The target was a Roadblock/LAMTOR2 domain-containing protein from Burkholderiales.

Target sequence: MDELMQRLIDECRMQDAVAMATLDNGMHVFAYPLPDQRTLLALGVGPDAALTAVELLERRAADLRDAADWLPSMFNDGSLYLLRRLKAEEEEGGEALAMQLELAMELLN

Starting nanobody, numbered sequentially along the chain: EVQLVESGGGVVQPGRSLRLSCAASGFSISDYRMHWVRQAPGKGLEWIGNIFDEEIVIYNPSLKSLVTISRDDSTNTLYLQMNSLRAEDTAIYYCARSRGRDSYFDLAYWGKGTLVTVSS

Predicted complex (target, then binder):
Amino acid sequence: MDELMQRLIDECRMQDAVAMATLDNGMHVFAYPLPDQRTLLALGVGPDAALTAVELLERRAADLRDAADWLPSMFNDGSLYLLRRLKAEEEEGGEALAMQLELAMELLN
Amino acid sequence: EVQLVESGGGVVQPGRSLRLSCAASGFSISDYRMHWVRQAPGKGLEWIGNIFDEEIVIYNPSLKSLVTISRDDSTNTLYLQMNSLRAEDTAIYYCARSRGRDSYFDLAYWGKGTLVTVSS
């Protein structure tokens, strides 16, 4: 997990392009380049997942203190994502990023 | 010798999907970054994305929602899946290989391309 996520962020920065991977649990993750060498991270489930937008919003609202910086989005194919502008310490990977990913995965499970 | 042969192009209606293939020979696609690039009539080349390994795929931000790049190492074949096609997706689609294992955008080897026409 940590090594894959670090490679994803590094590839996004080096290529100035969207980097995408599929996690072992089937969730999709991508890194989108932002200005000033910052990264927008998106974690999501495909359109065939049972999770609905209403359920995702309800789960996020129930934990809003911790989840507020994960922004809900629906892509054109109906897939659901949580989007986050990574903080400086999260850009370096490690535990800070891992804790945020675990929160987002719990919301999308 | 390095060869790349694209196939799967043709005329397709708007809103439909199409999968392109690139059969590689003379090297293993698992050893190099493999790219898709397109050129619309009268336009310059537009990079679509590349695949580094089975875990990470890289996409042009403007095209990410439209395409999926994958590969099959057992058949040495690169794929481009395109969904919800529109007239502006009409182009010649090329696959390309980087010059070396560590090269990102030095695209040394190209196929002849396959034409995709999106028309009613």
């Amino acid at each position: 997990m940590d090594e894959l996520m670090q490679r994803l962020i590094d590839e996004c920065r080096m290529q100035d392009a969207v980097a995408m991977a599929t996690l072992d649990n089937g969730m999709h993750v991508f890194a989108y380049p932002l200005p000033d060498q910052r990264t927008l991270l998106a974690l999501g489930v495909g359109p065939d997942a049972a999770l609905t937008a209403v359920e995702l919003l309800e789960r996020r609202a129930a934990d809003l203190r911790d989840a507020a910086d994960w922004l809900p989005s629906m892509f054109n194919d109906g897939s659901l994502y949580l989007l986050r502008r990574l903080k400086a310490e999260e850009e370096e990977g490690g535990e800070a990023l891992a804790m945020q990913l675990e929160l987002a995965m719990e919301l999308l499970n | 010798e390095v060869q790349l042969v694209e196939s799967g192009g043709g005329v397709v209606q708007p809103g439909r999907s199409l999968r392109l293939s690139c059969a590689a020979s003379g090297f293993s696609i698992s050893d190099y970054r493999m790219h898709w690039v397109r050129q619309a009539p009268g336009k310059g080349l537009e990079w679509i994305g590349n695949i580094f390994d089975e875990e990470i795929v890289i996409y042009n931000p403007s095209l990410k929602s439209l395409v999926t790049i994958s590969r099959d190492d057992s058949t040495n074949t690169l794929y481009l899946q395109m969904n919800s096609l529109r007239a502006e997706d009409t182009a010649i689609y090329y696959c390309a290989r980087s010059r070396g294992r560590d090269s990102y955008f030095d695209l040394a080897y190209w196929g002849k391309g396959t034409l995709v026409t999106v028309s009613s």

Every structure and outcome here is a computed prediction, and none was measured in a laboratory.

The valine 57 to threonine variant, altered in the nanobody's CDR2, was predicted to bind better than the starting design. Both residues made the same backbone hydrogen bond with target Met20, while the binder's framework Lys64 shifted its contact from target Phe30 to Met20. Threonine resembles valine in shape but carries a hydroxyl, which may suit this position better than a wholly nonpolar group. This variant became the reference, the design to build on and compare against.

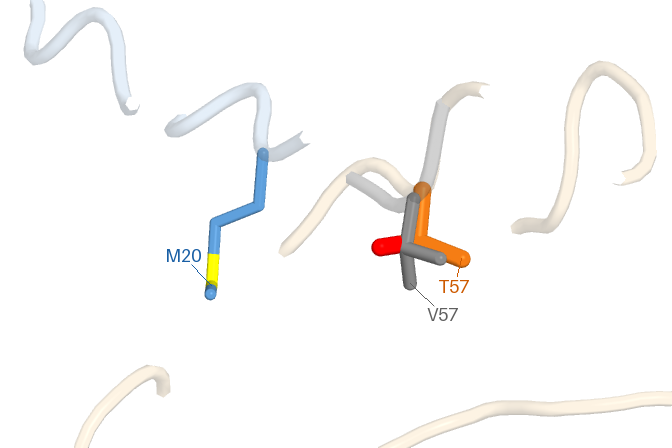
Valine 57 to threonine beside target Met20, with the old side chain in gray, the new one in orange and the target in blue. Dashes in these pictures mark polar contacts in a single prediction; the text goes by what most predictions agree on, which may be fewer bonds.

In the computational screen, isoleucine 29 to phenylalanine in CDR1 was predicted to strengthen binding. Neither residue touched the target consistently, and the binder's framework lost contacts: Pro61 with target Val18, and Lys64 with target Val18 and Met20. The contacts did not explain the improvement, though the ring might support the loops from within the nanobody. Phe29 joined Thr57 in the reference.

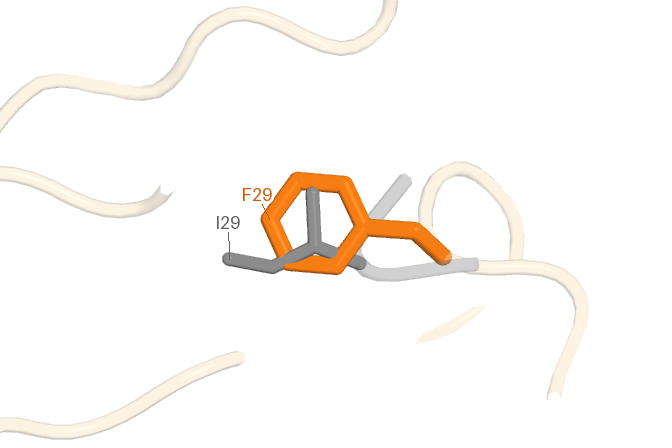
Isoleucine 29 to phenylalanine, with no target residue near enough to be drawn.

For tyrosine 104 to histidine in CDR3, the predicted verdict was a loss. The tyrosine had rested against Met14 and Gln15 on a target helix, whereas histidine kept no consistent contact. Its smaller, more polar ring probably covered that surface less well. Tyr104 stayed.

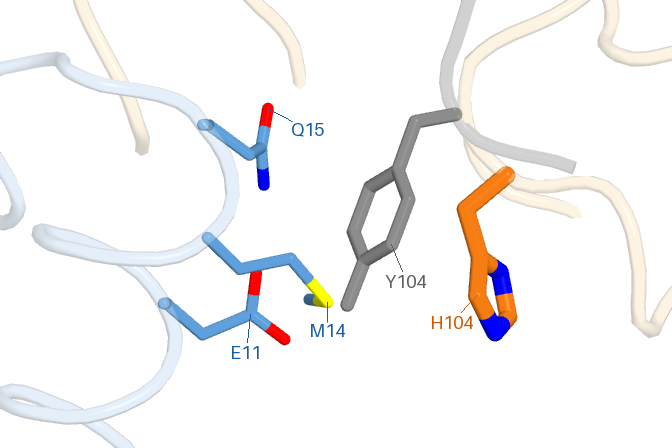
Tyrosine 104 to histidine, with target Glu11, Met14 and Gln15.

The isoleucine 58 to tryptophan variant was predicted to bind far worse. In the reference, this CDR2 isoleucine lay against both helical Gln15 and strand residue Ala19 of the target. With tryptophan, the nanobody could not be placed reliably, suggesting that the space between helix and strand did not accommodate a large, rigid ring.

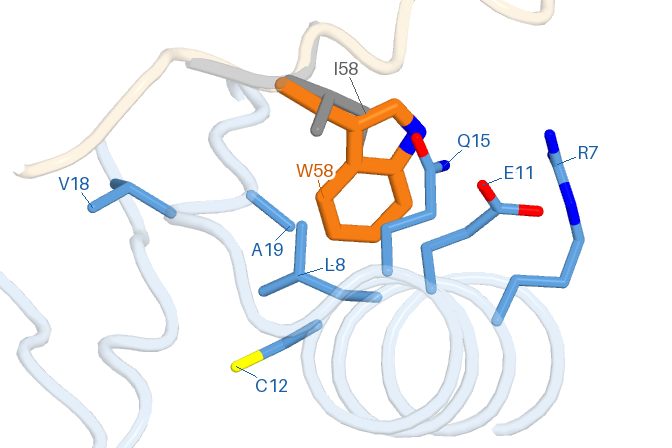
Isoleucine 58 to tryptophan, laid onto the reference pose, among target residues including Glu11, Gln15 and Ala19.

Threonine 57 to isoleucine was predicted to weaken binding. The backbone hydrogen bond with target Met20 survived, and binder Pro61 regained its contact with target Val18, so lost contacts were not the explanation. Threonine had now outranked two nonpolar, similarly branched residues, which pointed to a preference for a small polar side chain. The reference kept Thr57.

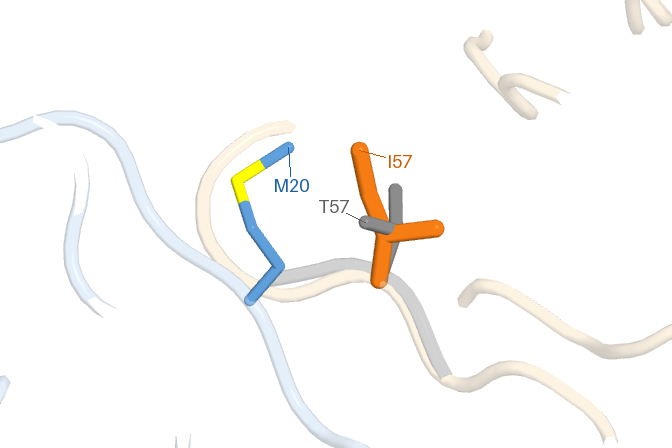
Threonine 57 to isoleucine beside target Met20.

For isoleucine 58 to histidine, the computed verdict was a large loss. Where isoleucine had spanned target Gln15 and Ala19, this variant had no dependable binding arrangement. Histidine is much smaller than tryptophan, so bulk alone seemed unlikely to explain both results. The site more probably favored a branched aliphatic shape over a flat ring.

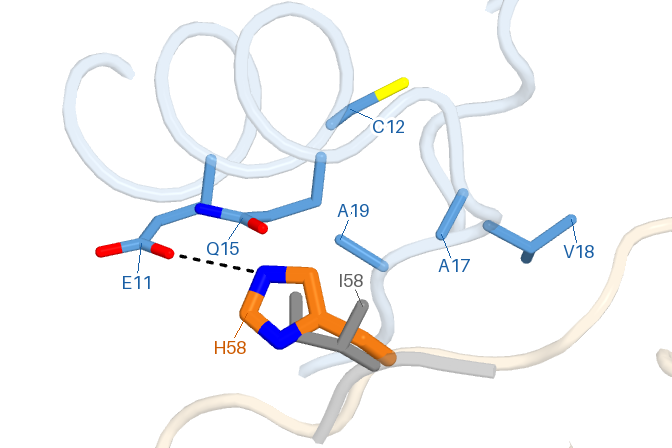
Isoleucine 58 to histidine, with target residues including Gln15, Ala17 and Ala19.

The tyrosine 104 to phenylalanine variant was expected to bind worse than the reference. Phenylalanine still met target Met14 and Gln15, so the contacts left the decline unexplained. The only chemical difference was the hydroxyl, which may have added useful reach or polarity. Taken with histidine, this suggested that both the six-membered ring and its hydroxyl mattered.

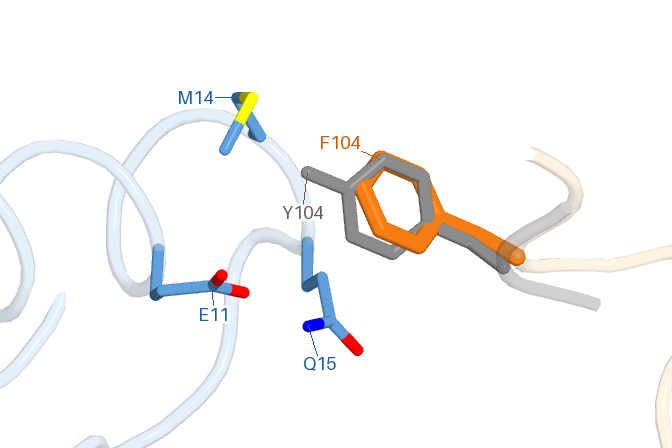
Tyrosine 104 to phenylalanine, with target Glu11, Met14 and Gln15.

In the screen, isoleucine 56 to phenylalanine in CDR2 was predicted to weaken binding sharply. Isoleucine had nestled against Leu4, Arg7 and Leu8 on the target's helical face, but the variant yielded no trustworthy complex. Both side chains are hydrophobic, so the likely problem was the size and shape of the ring.

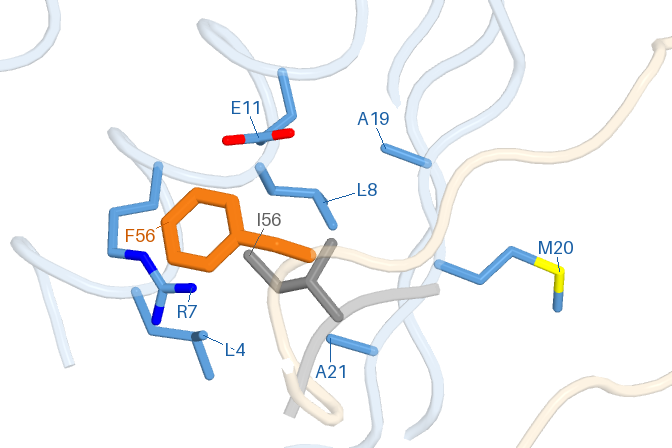
Isoleucine 56 to phenylalanine, laid onto the reference pose, near target residues including Leu4, Arg7 and Leu8.

For glutamate 54 to alanine, the predicted verdict was neutral. Although it lay in CDR2 between residues that touched the target, this position made no lasting contact with either side chain. Its charge therefore appeared dispensable. The substitution was not carried forward.

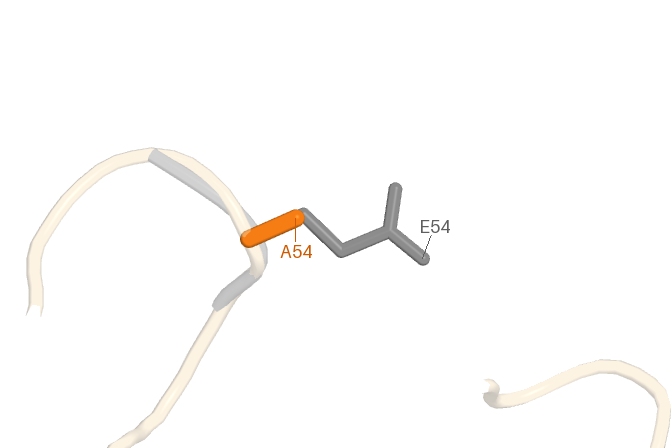
Glutamate 54 to alanine, with no target residue close enough to show.

The arginine 33 to isoleucine variant was predicted to bind far worse. This CDR1 arginine had formed a salt bridge with Glu11 on the target helix, and after the substitution the nanobody's position became uncertain. A short, uncharged side chain cannot pair with a carboxylate, so the variant had probably lost an anchor.

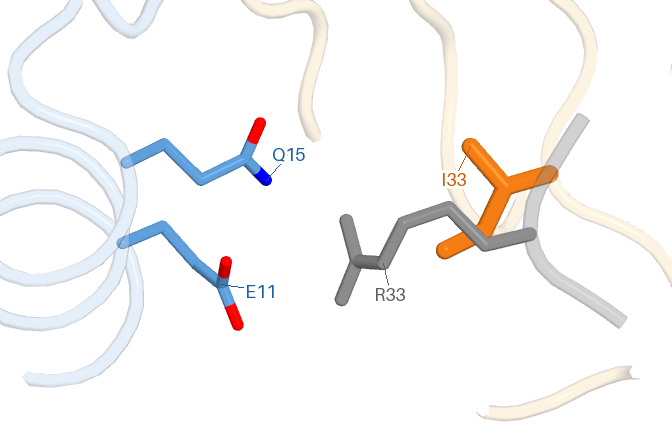
Arginine 33 to isoleucine, with target Glu11 and Gln15.

Tyrosine 59 to tryptophan in CDR2 was predicted to weaken binding. Tyrosine had made a backbone hydrogen bond with Val18 on the target strand and leaned against target Met20. Tryptophan preserved both interactions and added packing against target Val18 and Phe30. The contacts did not account for the decline, although fitting the larger ring may have carried a cost. Touching more of the target was not enough to displace the reference.

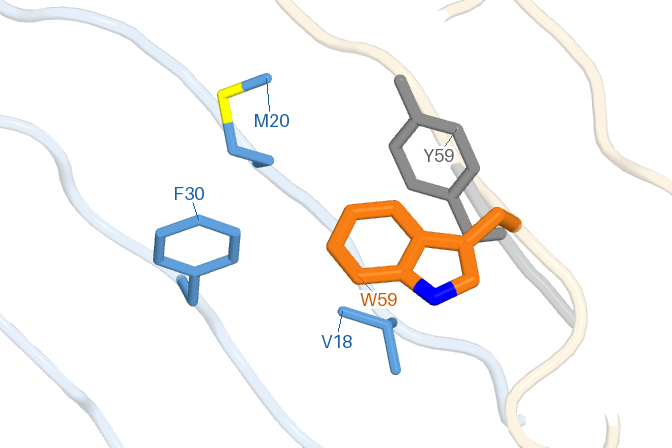
Tyrosine 59 to tryptophan, with target Val18, Met20 and Phe30.

For isoleucine 56 to glutamine, the computed verdict was a large loss. The fit against target Leu4, Arg7 and Leu8 gave way to a complex that could not be modelled with confidence. A polar amide was probably a poor partner for the leucines. Since phenylalanine had also fared badly, the position seemed to need a side chain both nonpolar and compact.

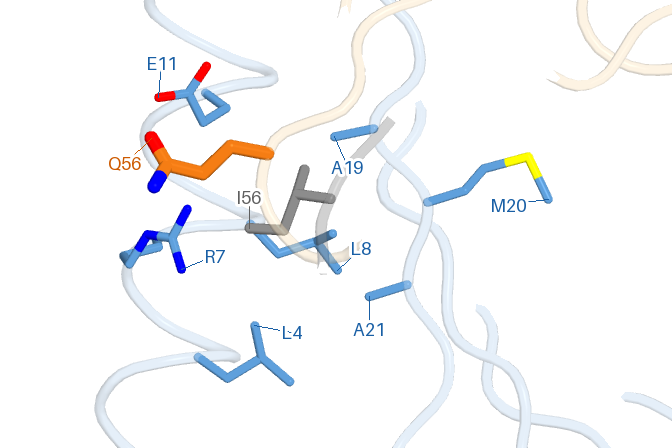
Isoleucine 56 to glutamine, laid onto the reference pose, near target residues including Leu4, Arg7 and Leu8.

The arginine 33 to tryptophan variant was expected to bind far worse. It removed the charge that had paired with target Glu11, and no reliable binding geometry emerged. A large side chain, even one able to donate a hydrogen bond, apparently could not stand in for arginine.

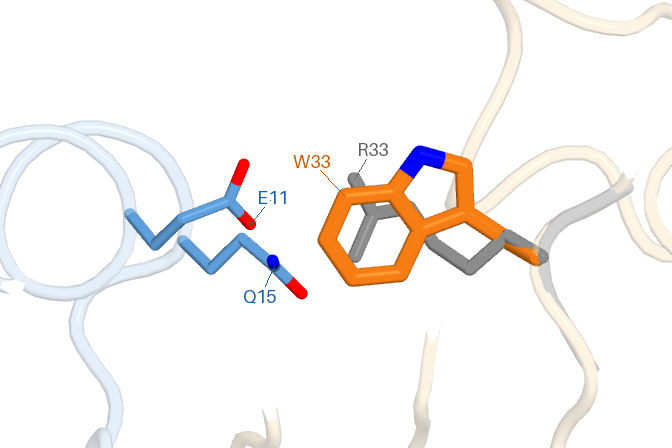
Arginine 33 to tryptophan, laid onto the reference pose, with target Glu11 and Gln15.

In the screen, arginine 33 to threonine was predicted to weaken binding greatly. The salt bridge with target Glu11 disappeared, and threonine formed no stable contact in its place. Aliphatic, aromatic and small polar replacements had all ranked far below the reference, most simply because none supplied arginine's positive charge on a long side chain.

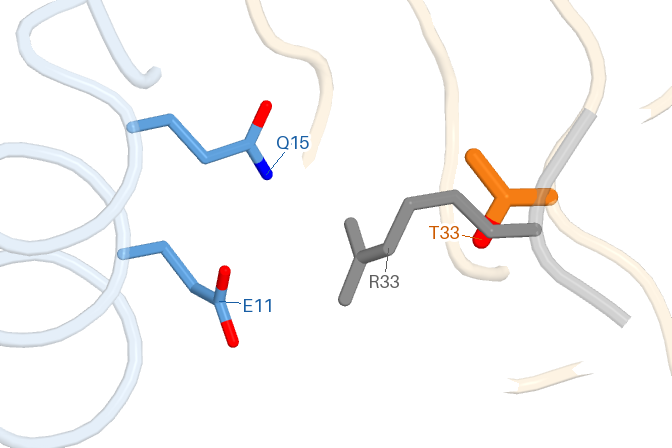
Arginine 33 to threonine, with target Glu11 and Gln15.

For tyrosine 59 to serine, the predicted verdict was a loss. Serine retained the backbone hydrogen bond with target Val18 but no longer reached Met20. With both a smaller and a larger residue ranking lower, tyrosine appeared well sized to cover the methionine, and it remained in the reference.

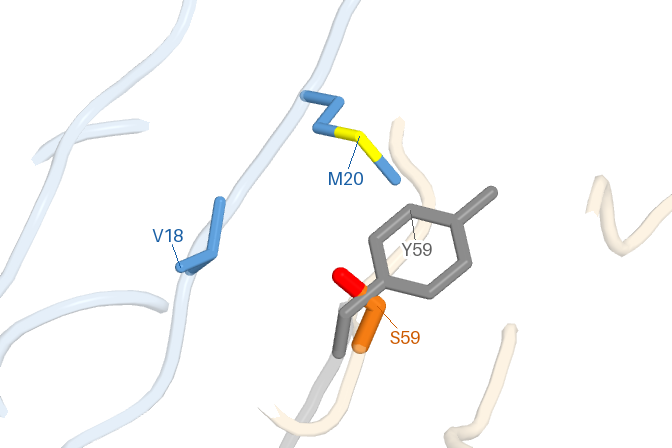
Tyrosine 59 to serine, with target Val18 and Met20.

The glutamate 55 to leucine variant, altered in CDR2, was predicted to bind better. Glutamate had touched target Leu4 and formed a salt bridge with target Arg7, while leucine kept only the Leu4 contact. A nonpolar partner probably suited Leu4 better, and the lost bridge may have cost little because binder Asp53 still paired with Arg7. Leu55 entered the reference.

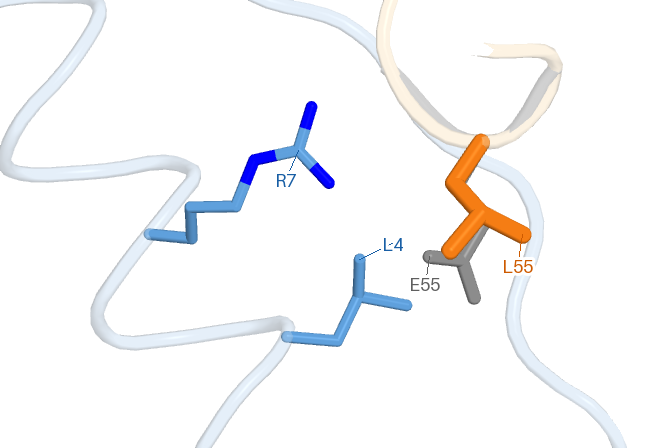
Glutamate 55 to leucine, with target Leu4 and Arg7.

That variant was the best of the series, combining valine 57 to threonine, isoleucine 29 to phenylalanine and glutamate 55 to leucine. It ranked far above the starting design, although its interface was predicted with only moderate confidence.

Final sequence: EVQLVESGGGVVQPGRSLRLSCAASGFSFSDYRMHWVRQAPGKGLEWIGNIFDELITIYNPSLKSLVTISRDDSTNTLYLQMNSLRAEDTAIYYCARSRGRDSYFDLAYWGKGTLVTVSS

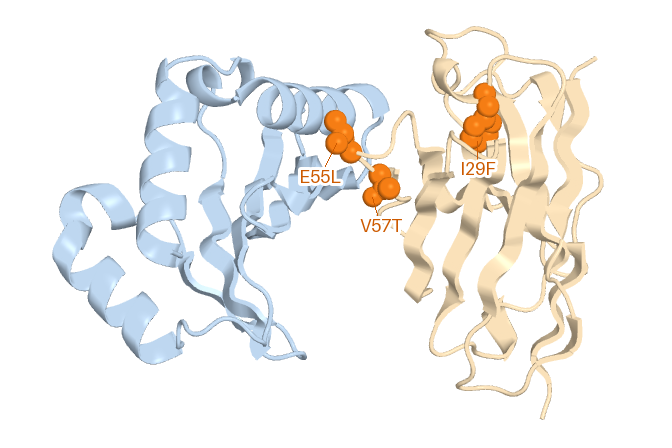
The whole final complex, with the target in pale blue, the binder in pale orange and its substituted Phe29, Leu55 and Thr57 side chains as orange spheres.

Overall, the predictions favored a binder that engaged the target's helical face and neighboring strand together, mainly through CDR2. The least tolerant positions tested were binder Arg33, which offered a long, positive side chain to target Glu11, and binder Ile56 and Ile58. These set compact aliphatic groups against the target, the former at Leu4, Arg7 and Leu8 and the latter at Gln15 and Ala19. Along the strand, binder Thr57 and Tyr59 made backbone hydrogen bonds with target Met20 and Val18, with a small polar residue preferred at 57 and tyrosine at 59. The predictions also favored binder Tyr104 over target Met14 and Gln15, Leu55 beside target Leu4, and Phe29 away from the interface. Binder Trp47, Asn50, Asp53, Pro61 and Phe105 made contacts too, but were never varied.

The predictions argued against removing the charge at binder position 33, placing rings or polar groups at 56 or 58, and replacing either Tyr59 or Tyr104, even with another aromatic residue.